Mutating a minibinder against a chemoreceptor zinc-binding domain

The starting design was a helical minibinder of 63 residues, resting against the helices of a bacterial chemoreceptor zinc-binding domain-containing protein. All structures and binding effects here were predicted by computer, not measured in a lab.

Target sequence: MLHSEEIKNTIGAHGIWKQRLRRAIESGNGDFTVDKIKVDHQCDFGKWLHSLSSDEKNSPHWHNIQQLHAKFHIEAARLFELATQGKQQEALDAMLIGGDFARLSGQLTMAMVKWKSTIT

Starting binder: MITAKEVIKMYKEKFGDELPDKAAEIIADFFENAEDEEDEELAEDAALEFLAENREELKKLKQ

Predicted starting complex, target first:
């Protein structure tokens, strides 16, 4: 299947990216800006997702994942903006288990796992 | 290099819970992009957080 390995890479890229963001919020600096975080197609996951063919983008899996990914980036940008406004602890608290950041990340990963399972 | 099996062990020690073997298969992909020790630490943290956040749904998976 042409995209099974790509989906594996994308799951890994998402996981690493969100932990880099968490570390940037924890340290008070990193190679992030609110404007870059908001745009879902600037990360490797997003670049991959938007590079797919018309046939691949016609999948309900693609649409679900695209929406989850976009929502995740909006939440990530909100949290990073809080950190840049001196509200670092508020951002970290919002990243705890049960918050929208963790929930959207988990939903996105589970959706990718489901999509991978349909590819042989 | 840390393995998906080691992360499952860390999860069990931290949360006192069992997860099916399928969970290990799922989190193995978190390490696909790990190119150095820092990436491996980030992947480990991401995998552990994923297990904790999604534990109820993961427990529904068949082994």
């Amino acid at each position: 299947m042409l995209h099974s390995e790509e989906i594996k890479n994308t799951i890994g890229a998402h996981g690493i990216w969100k932990q880099r963001l968490r570390r940037a919020i924890e340290s008070g600096n990193g190679d992030f800006t609110v404007d870059k975080i908001k745009v879902d197609h600037q990360c490797d996951f997003g670049k991959w997702l938007h590079s797919l063919s018309s046939d691949e983008k016609n999948s309900p899996h693609w649409h679900n994942i695209q929406q989850l990914h976009a929502k995740f980036h909006i939440e990530a940008a909100r949290l990073f903006e809080l950190a840049t406004q001196g509200k670092q602890q508020e951002a970290l608290d919002a990243m705890l288990i049960g918050g929208d950041f963790a929930r959207l990340s988990g939903q996105l990963t589970m959706a990718m796992v489901k999509w991978k399972s349909t590819i042989t | 290099m840390i393995t998906a099996k080691e992360v499952i062990k860390m999860y069990k020690e931290k949360f006192g819970d069992e997860l099916p073997d399928k969970a290990a298969e799922i989190i193995a992909d978190f390490f696909e992009n790990a190119e150095d020790e820092e990436d491996e630490e980030l992947a480990e943290d991401a995998a552990l957080e994923f297990l904790a956040e999604n534990r109820e749904e993961l427990k529904k998976l068949k082994q």

The binder's third helix made most of the contacts. Its Leu42, Ala46 and Phe50 lay against target Ile16, Gly15 and Thr109, respectively, while its acidic Asp39, Glu41, Asp45 and Glu49 formed salt bridges with a basic patch made of target Lys18, Arg20, Arg22 and Arg23. From the second helix, Asp29 and Phe30 touched target Lys8 and Ile11. Each variant was built on the running best, initially this design.

With Leu61Met, the predicted interface was far worse than that of the starting design. The leucine, in a loop near the binder's end, had no lasting target contact. Methionine reached target Ile97, but the binder sat differently, so that contact probably came at the cost of a better arrangement.

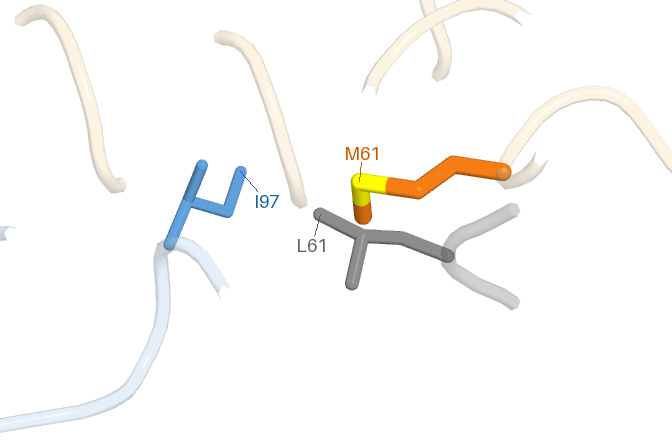
Leu61Met near target Ile97, with the old binder overlaid on the new pose, the old side chain gray, the new one orange and target residues blue. The close-ups each come from a single predicted structure, whose polar contacts are dashed; the text counts only contacts that most of the models share.

Next came Asp21Glu in the second helix, and modelled binding improved. Neither the aspartate nor the longer glutamate held a contact with the target, so the contacts did not explain the gain. This became the running best.

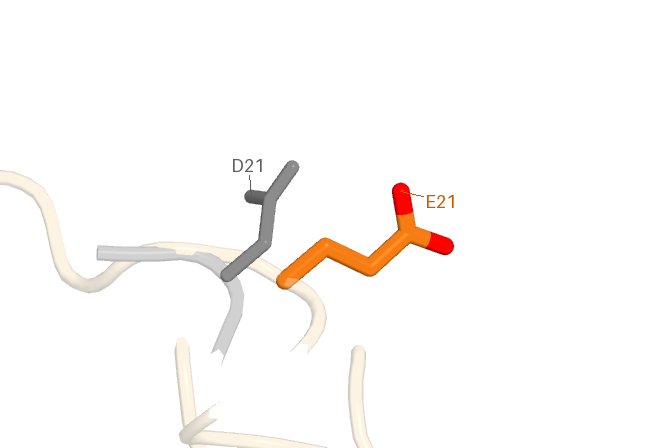
Asp21Glu, with the old binder overlaid on the new pose and no target residue near enough to draw.

Asp36Thr+Glu49Asp was predicted to outperform the running best, and both mutations were kept. Loop position 36 had no stable target contact before or after. Asp49 preserved the glutamate's salt bridges to target Lys18 and Arg22 and its hydrogen bond to Gln19. A shorter acid may give up less freedom in making the same bonds, but neither mutation was tested alone.

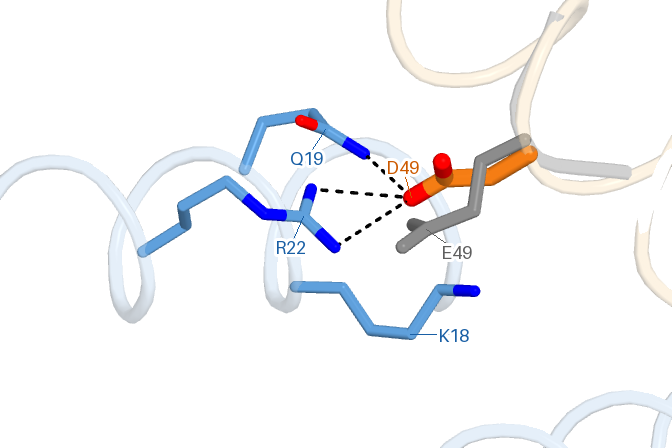
Glu49Asp with target Lys18, Gln19 and Arg22.

After Asp39Tyr, the binder was expected to bind about as before. This third-helix position exchanged a salt bridge to target Arg20 for packing against Ile16, and binder Glu41 regained a bridge to target Arg23 that had lapsed in the running best. The gains and loss may have cancelled, and Asp39 stayed.

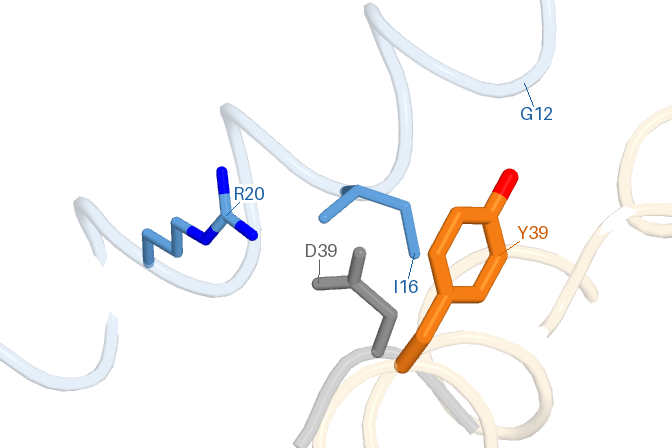
Asp39Tyr with target Gly12, Ile16 and Arg20.

Leu42Met seemed to leave modelled complex formation essentially unaffected and was not kept. Both side chains lay against target Ile16, Gln19 and Arg23, and binder Glu38 picked up a salt bridge to that arginine. Similar hydrophobic bulk apparently covered this surface equally well.

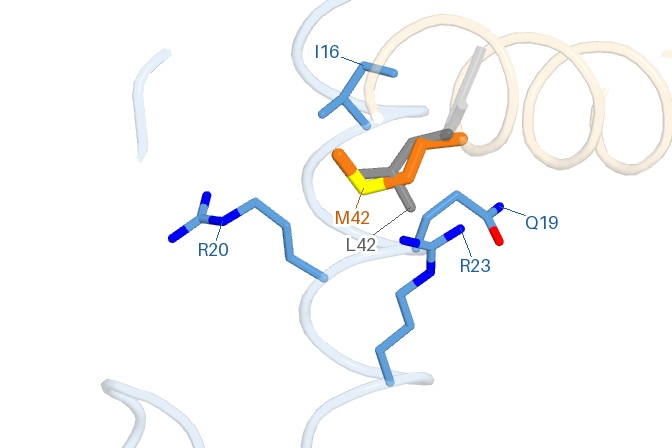
Leu42Met with target Ile16, Gln19, Arg20 and Arg23.

When Phe31Gln went into the second helix, predicted affinity fell sharply. In the running best, the ring covered target Gly12 and Ile16, whereas the variant could not be placed reliably. Glycine leaves a shallow opening on a helix that suits a flat ring, and polar glutamine was probably a poor replacement.

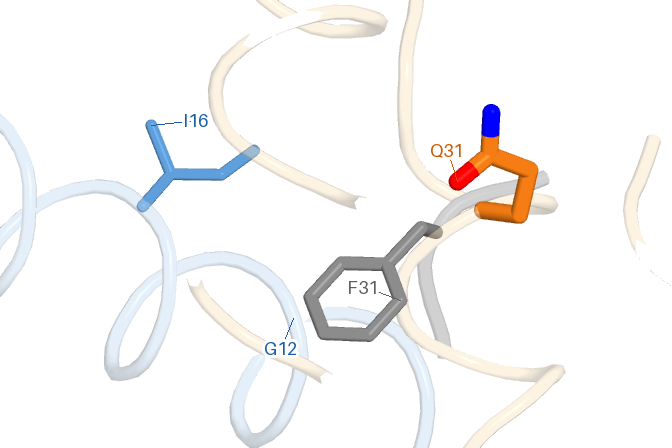
Phe31Gln with target Gly12 and Ile16.

The computed interface for Ala46Met was far worse than that of the running best. Alanine sat directly against target Gly15, and with methionine no dependable binding arrangement emerged. An alanine facing a glycine lets two helices approach closely, so there was likely no room for a long side chain.

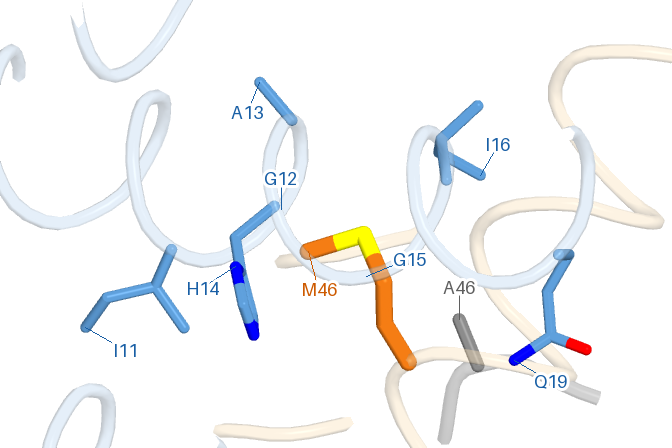
Ala46Met overlaid on the earlier pose, with target Ile11 through Ile16 and Gln19.

With Glu53Lys, predicted binding deteriorated badly. The glutamate, at the end of the third helix, formed a salt bridge with target Lys18, touched Ala102 and hydrogen bonded to Ser105. The variant's position on the target was uncertain, plausibly because reversing the charge turned attraction to Lys18 into repulsion.

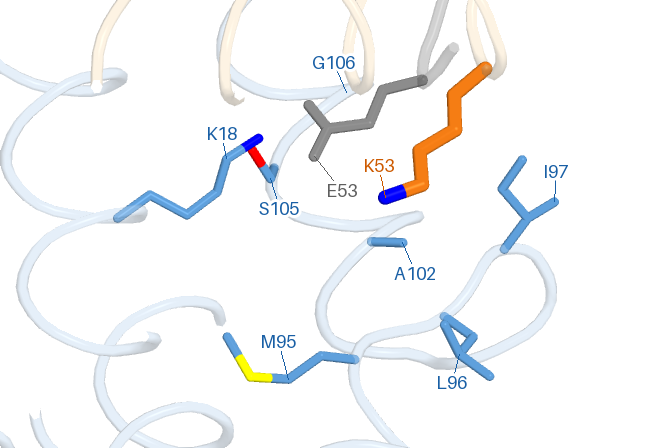
Glu53Lys with target residues including Lys18, Ile97, Ala102 and Ser105.

Asn33Ile left the running best as the better predicted binder. The loop asparagine had hydrogen bonded to target Asn9, while isoleucine found no regular partner. Binder Phe31 also lost its contact with target Ile16. New contacts, including binder Phe30 with target Val113 and binder Phe50 with target Ile11, apparently did not compensate.

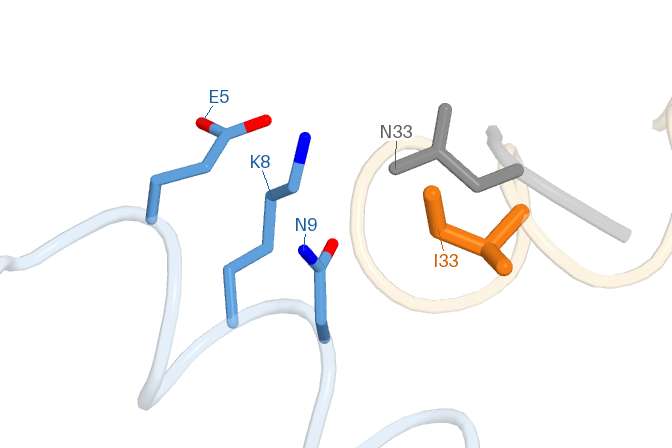
Asn33Ile with target Glu5, Lys8 and Asn9.

After Phe50Leu, the binder was predicted to bind tighter, and this became the running best. Phenylalanine had touched target Thr109 and Val113, and leucine kept only Thr109. However, binder Glu53 moved from target Ala102 to Gly106, binder Asn54 hydrogen bonded to that glycine's backbone, and binder Leu58 met target Met110. The smaller side chain may have let this region settle closer, outweighing the loss of binder Asp29's contact with target Lys8 and binder Asp49's bridge to target Lys18.

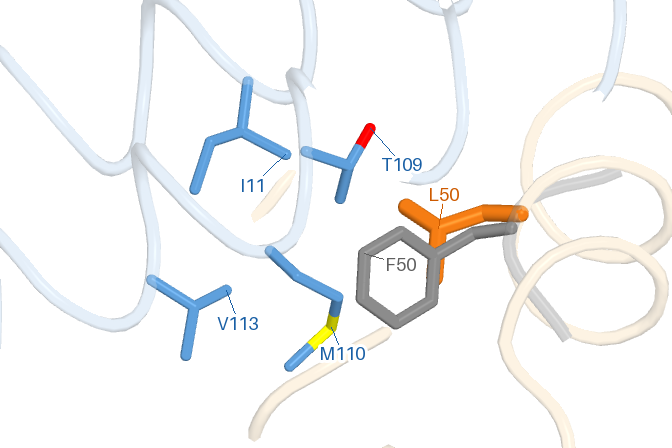
Phe50Leu with target Ile11, Thr109, Met110 and Val113.

In the models, Ala46Val strongly disfavored complex formation. The alanine's fit against target Gly15 gave way to a complex with no trustworthy geometry. As with methionine, crowding was the likely cause, suggesting that even two extra methyl groups were too much here.

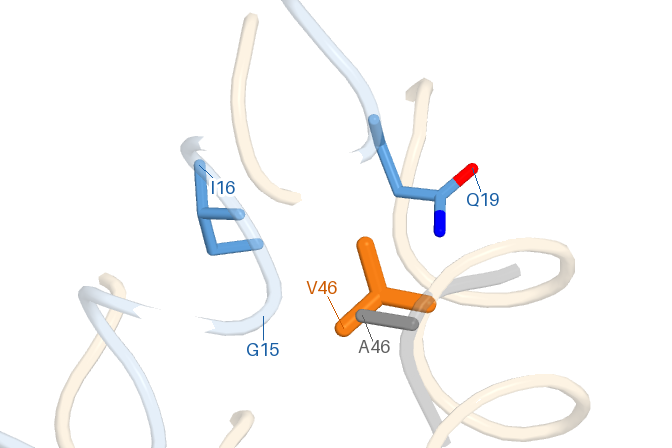
Ala46Val overlaid on the earlier pose, with target Gly15, Ile16 and Gln19.

Putting Glu41Trp into the third helix made computed affinity drop steeply. The glutamate had paired with target Arg23, and the tryptophan variant had no convincing placement. Lost charge, added bulk or both could have been responsible.

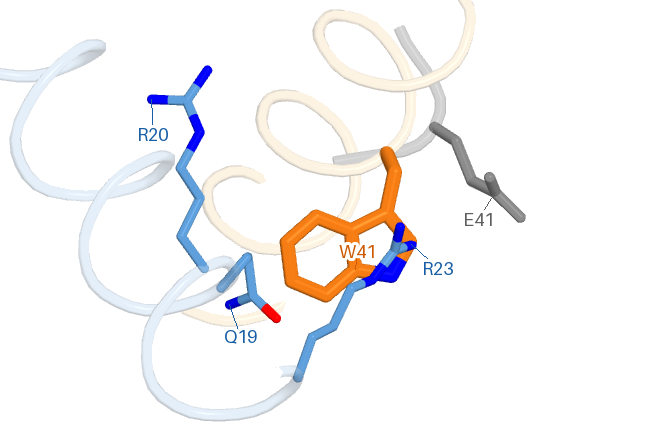
Glu41Trp overlaid on the earlier pose, with target Gln19, Arg20 and Arg23.

For Phe31Ser, the modelled interface was far poorer than that of the running best. Without the ring over target Gly12 and Ile16, the binder again lacked a well-defined position. Two polar replacements of different sizes had now fared alike, pointing to a need for a broad hydrophobic surface.

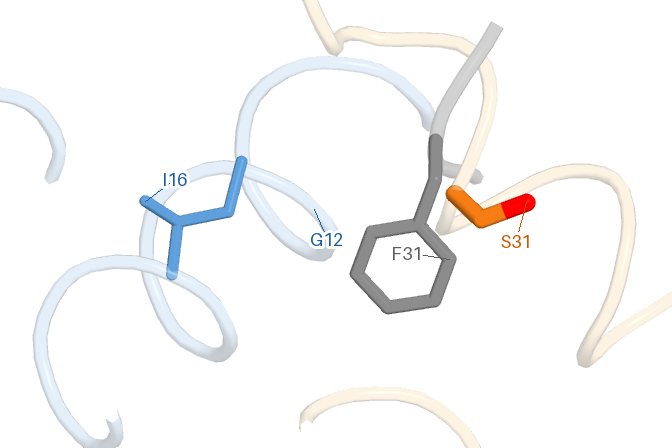
Phe31Ser with target Gly12 and Ile16.

With Asn33Asp+Asp45Glu, computed binding worsened greatly. Asp33 only grazed target Asn9, where asparagine had made a hydrogen bond, while Glu45 retained the aspartate's packing on target Gln19 and salt bridge to Arg23. The contacts with target Gly106 and Met110 that had arrived with Leu50 were lost. This pair alone could not show which mutation was responsible.

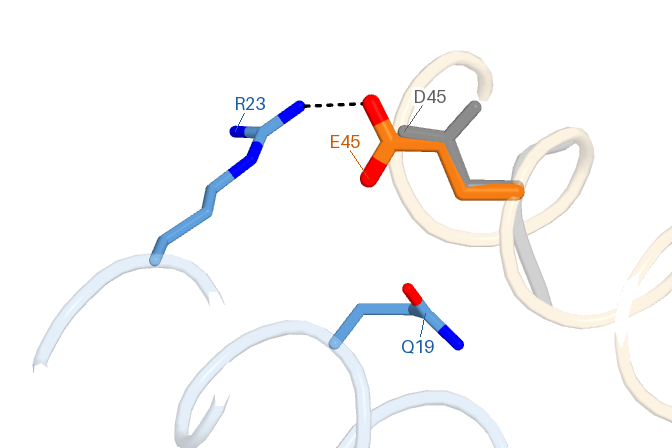
Asp45Glu in the double variant, with target Gln19 and Arg23.

Asn33Asp by itself left the running best far ahead in predicted binding, so it was enough to cause a large loss. The hydrogen bond to target Asn9 again faded to a marginal touch, and binder Glu53's packing and Asn54's hydrogen bond at target Gly106 disappeared. Together with the isoleucine result, this suggested that the neutral amide mattered, perhaps because it can donate a hydrogen bond.

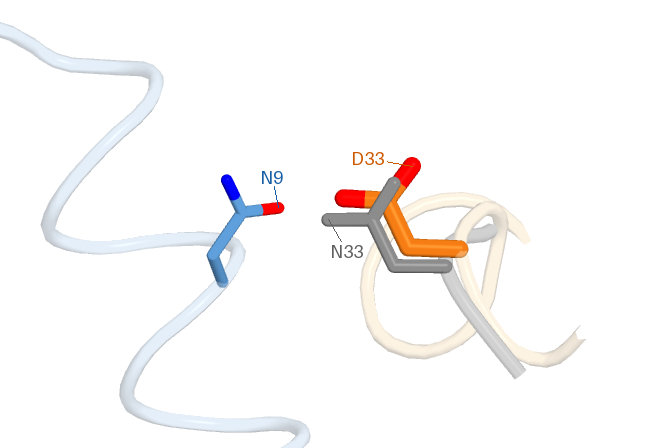
Asn33Asp with target Asn9.

After Glu57Asp in the fourth helix, the binder was expected to bind much more loosely. Either acid touched target Met110, but binder Leu58 lost its hold on that methionine, and the same packing and backbone hydrogen bond at target Gly106 vanished. Aspartate is shorter and less suited to helices, which may have unsettled this region.

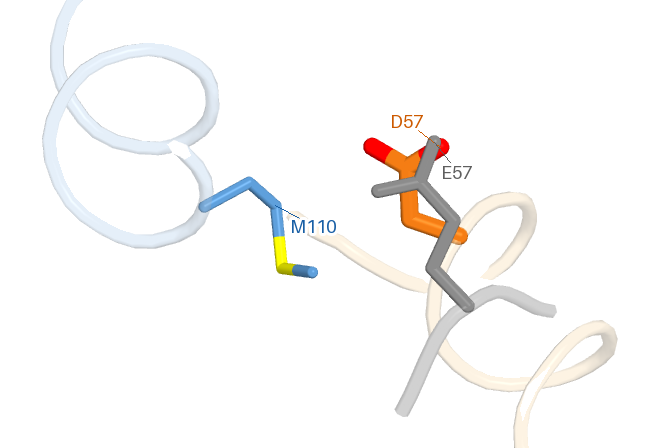
Glu57Asp with target Met110.

Glu32His+Leu61Met was predicted to disfavor complex formation heavily. In the binder's loop, Glu32 had bridged to target Lys8 while sitting near the like-charged Glu5, and histidine instead hydrogen bonded to Glu5. Binder Leu61 had brushed target Val113, whereas methionine made no consistent contact. Binder Asp29 took up a bridge to target Lys8, but the contacts gained with Leu50 disappeared again. Leu61Met had done badly in the starting design, though its share of the loss here was unknown.

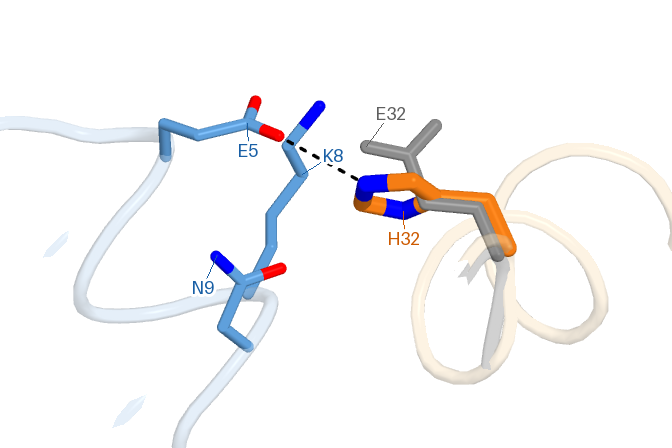
Glu32His with target Glu5, Lys8 and Asn9.

When Glu57Phe was introduced, predicted affinity plunged. Glutamate had rested against target Met110, and although aromatic rings often pack well with methionine, this variant could not be positioned with confidence. With both aspartate and phenylalanine doing poorly, the site may have needed glutamate's combination of reach and flexibility.

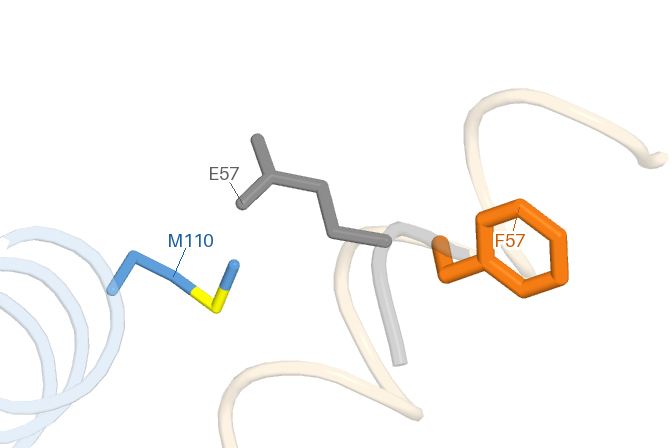
Glu57Phe overlaid on the earlier pose, with target Met110.

For Asp45Glu alone, the computed interface was about equal to that of the running best, so Asp45 stayed. Both acids lay against target Gln19 and bridged to Arg23, whose flexible side chain could presumably accommodate either length. This supported Asn33Asp as the source of the earlier pair's loss.

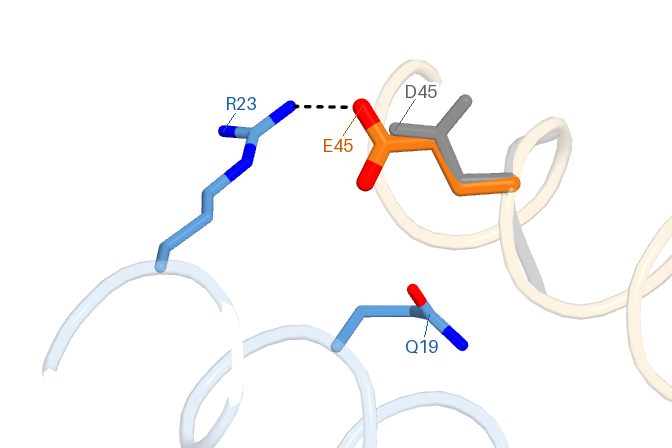
Asp45Glu alone, with target Gln19 and Arg23.

The best design overall carried Asp21Glu+Asp36Thr+Glu49Asp+Phe50Leu. It was predicted to bind far better than the starting design, and its interface was modelled with confidence.

Final binder: MITAKEVIKMYKEKFGDELPEKAAEIIADFFENAETEEDEELAEDAALDLLAENREELKKLKQ

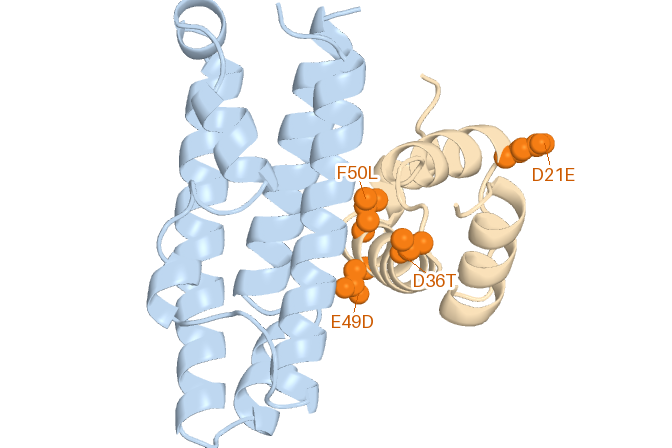
The final complex, with the target pale blue, the binder pale orange and side chains that differ from the start as orange spheres.

Taken together, the predictions favored a close-fitting hydrophobic center on the binder: Phe31 over target Gly12 and Ile16, leucine or methionine at 42, a small Ala46 opposite target Gly15, and leucine rather than phenylalanine at 50 against target Thr109. Around it, the favored designs had acids at binder positions 41, 45, 49 and 53 facing target Arg23, Arg22 and Lys18. Position 45 accepted either acid, and position 39 tolerated tyrosine. At the edges, they kept binder Asn33 bonded to target Asn9, and binder Asn54, Glu57 and Leu58 seated around target Gly106 and Met110.

The changes to avoid, according to the models, were polar replacements for binder Phe31, extra bulk at 46, a positive charge at 53, tryptophan at 41, loss of the amide at 33, aspartate or phenylalanine at 57, and probably methionine at 61.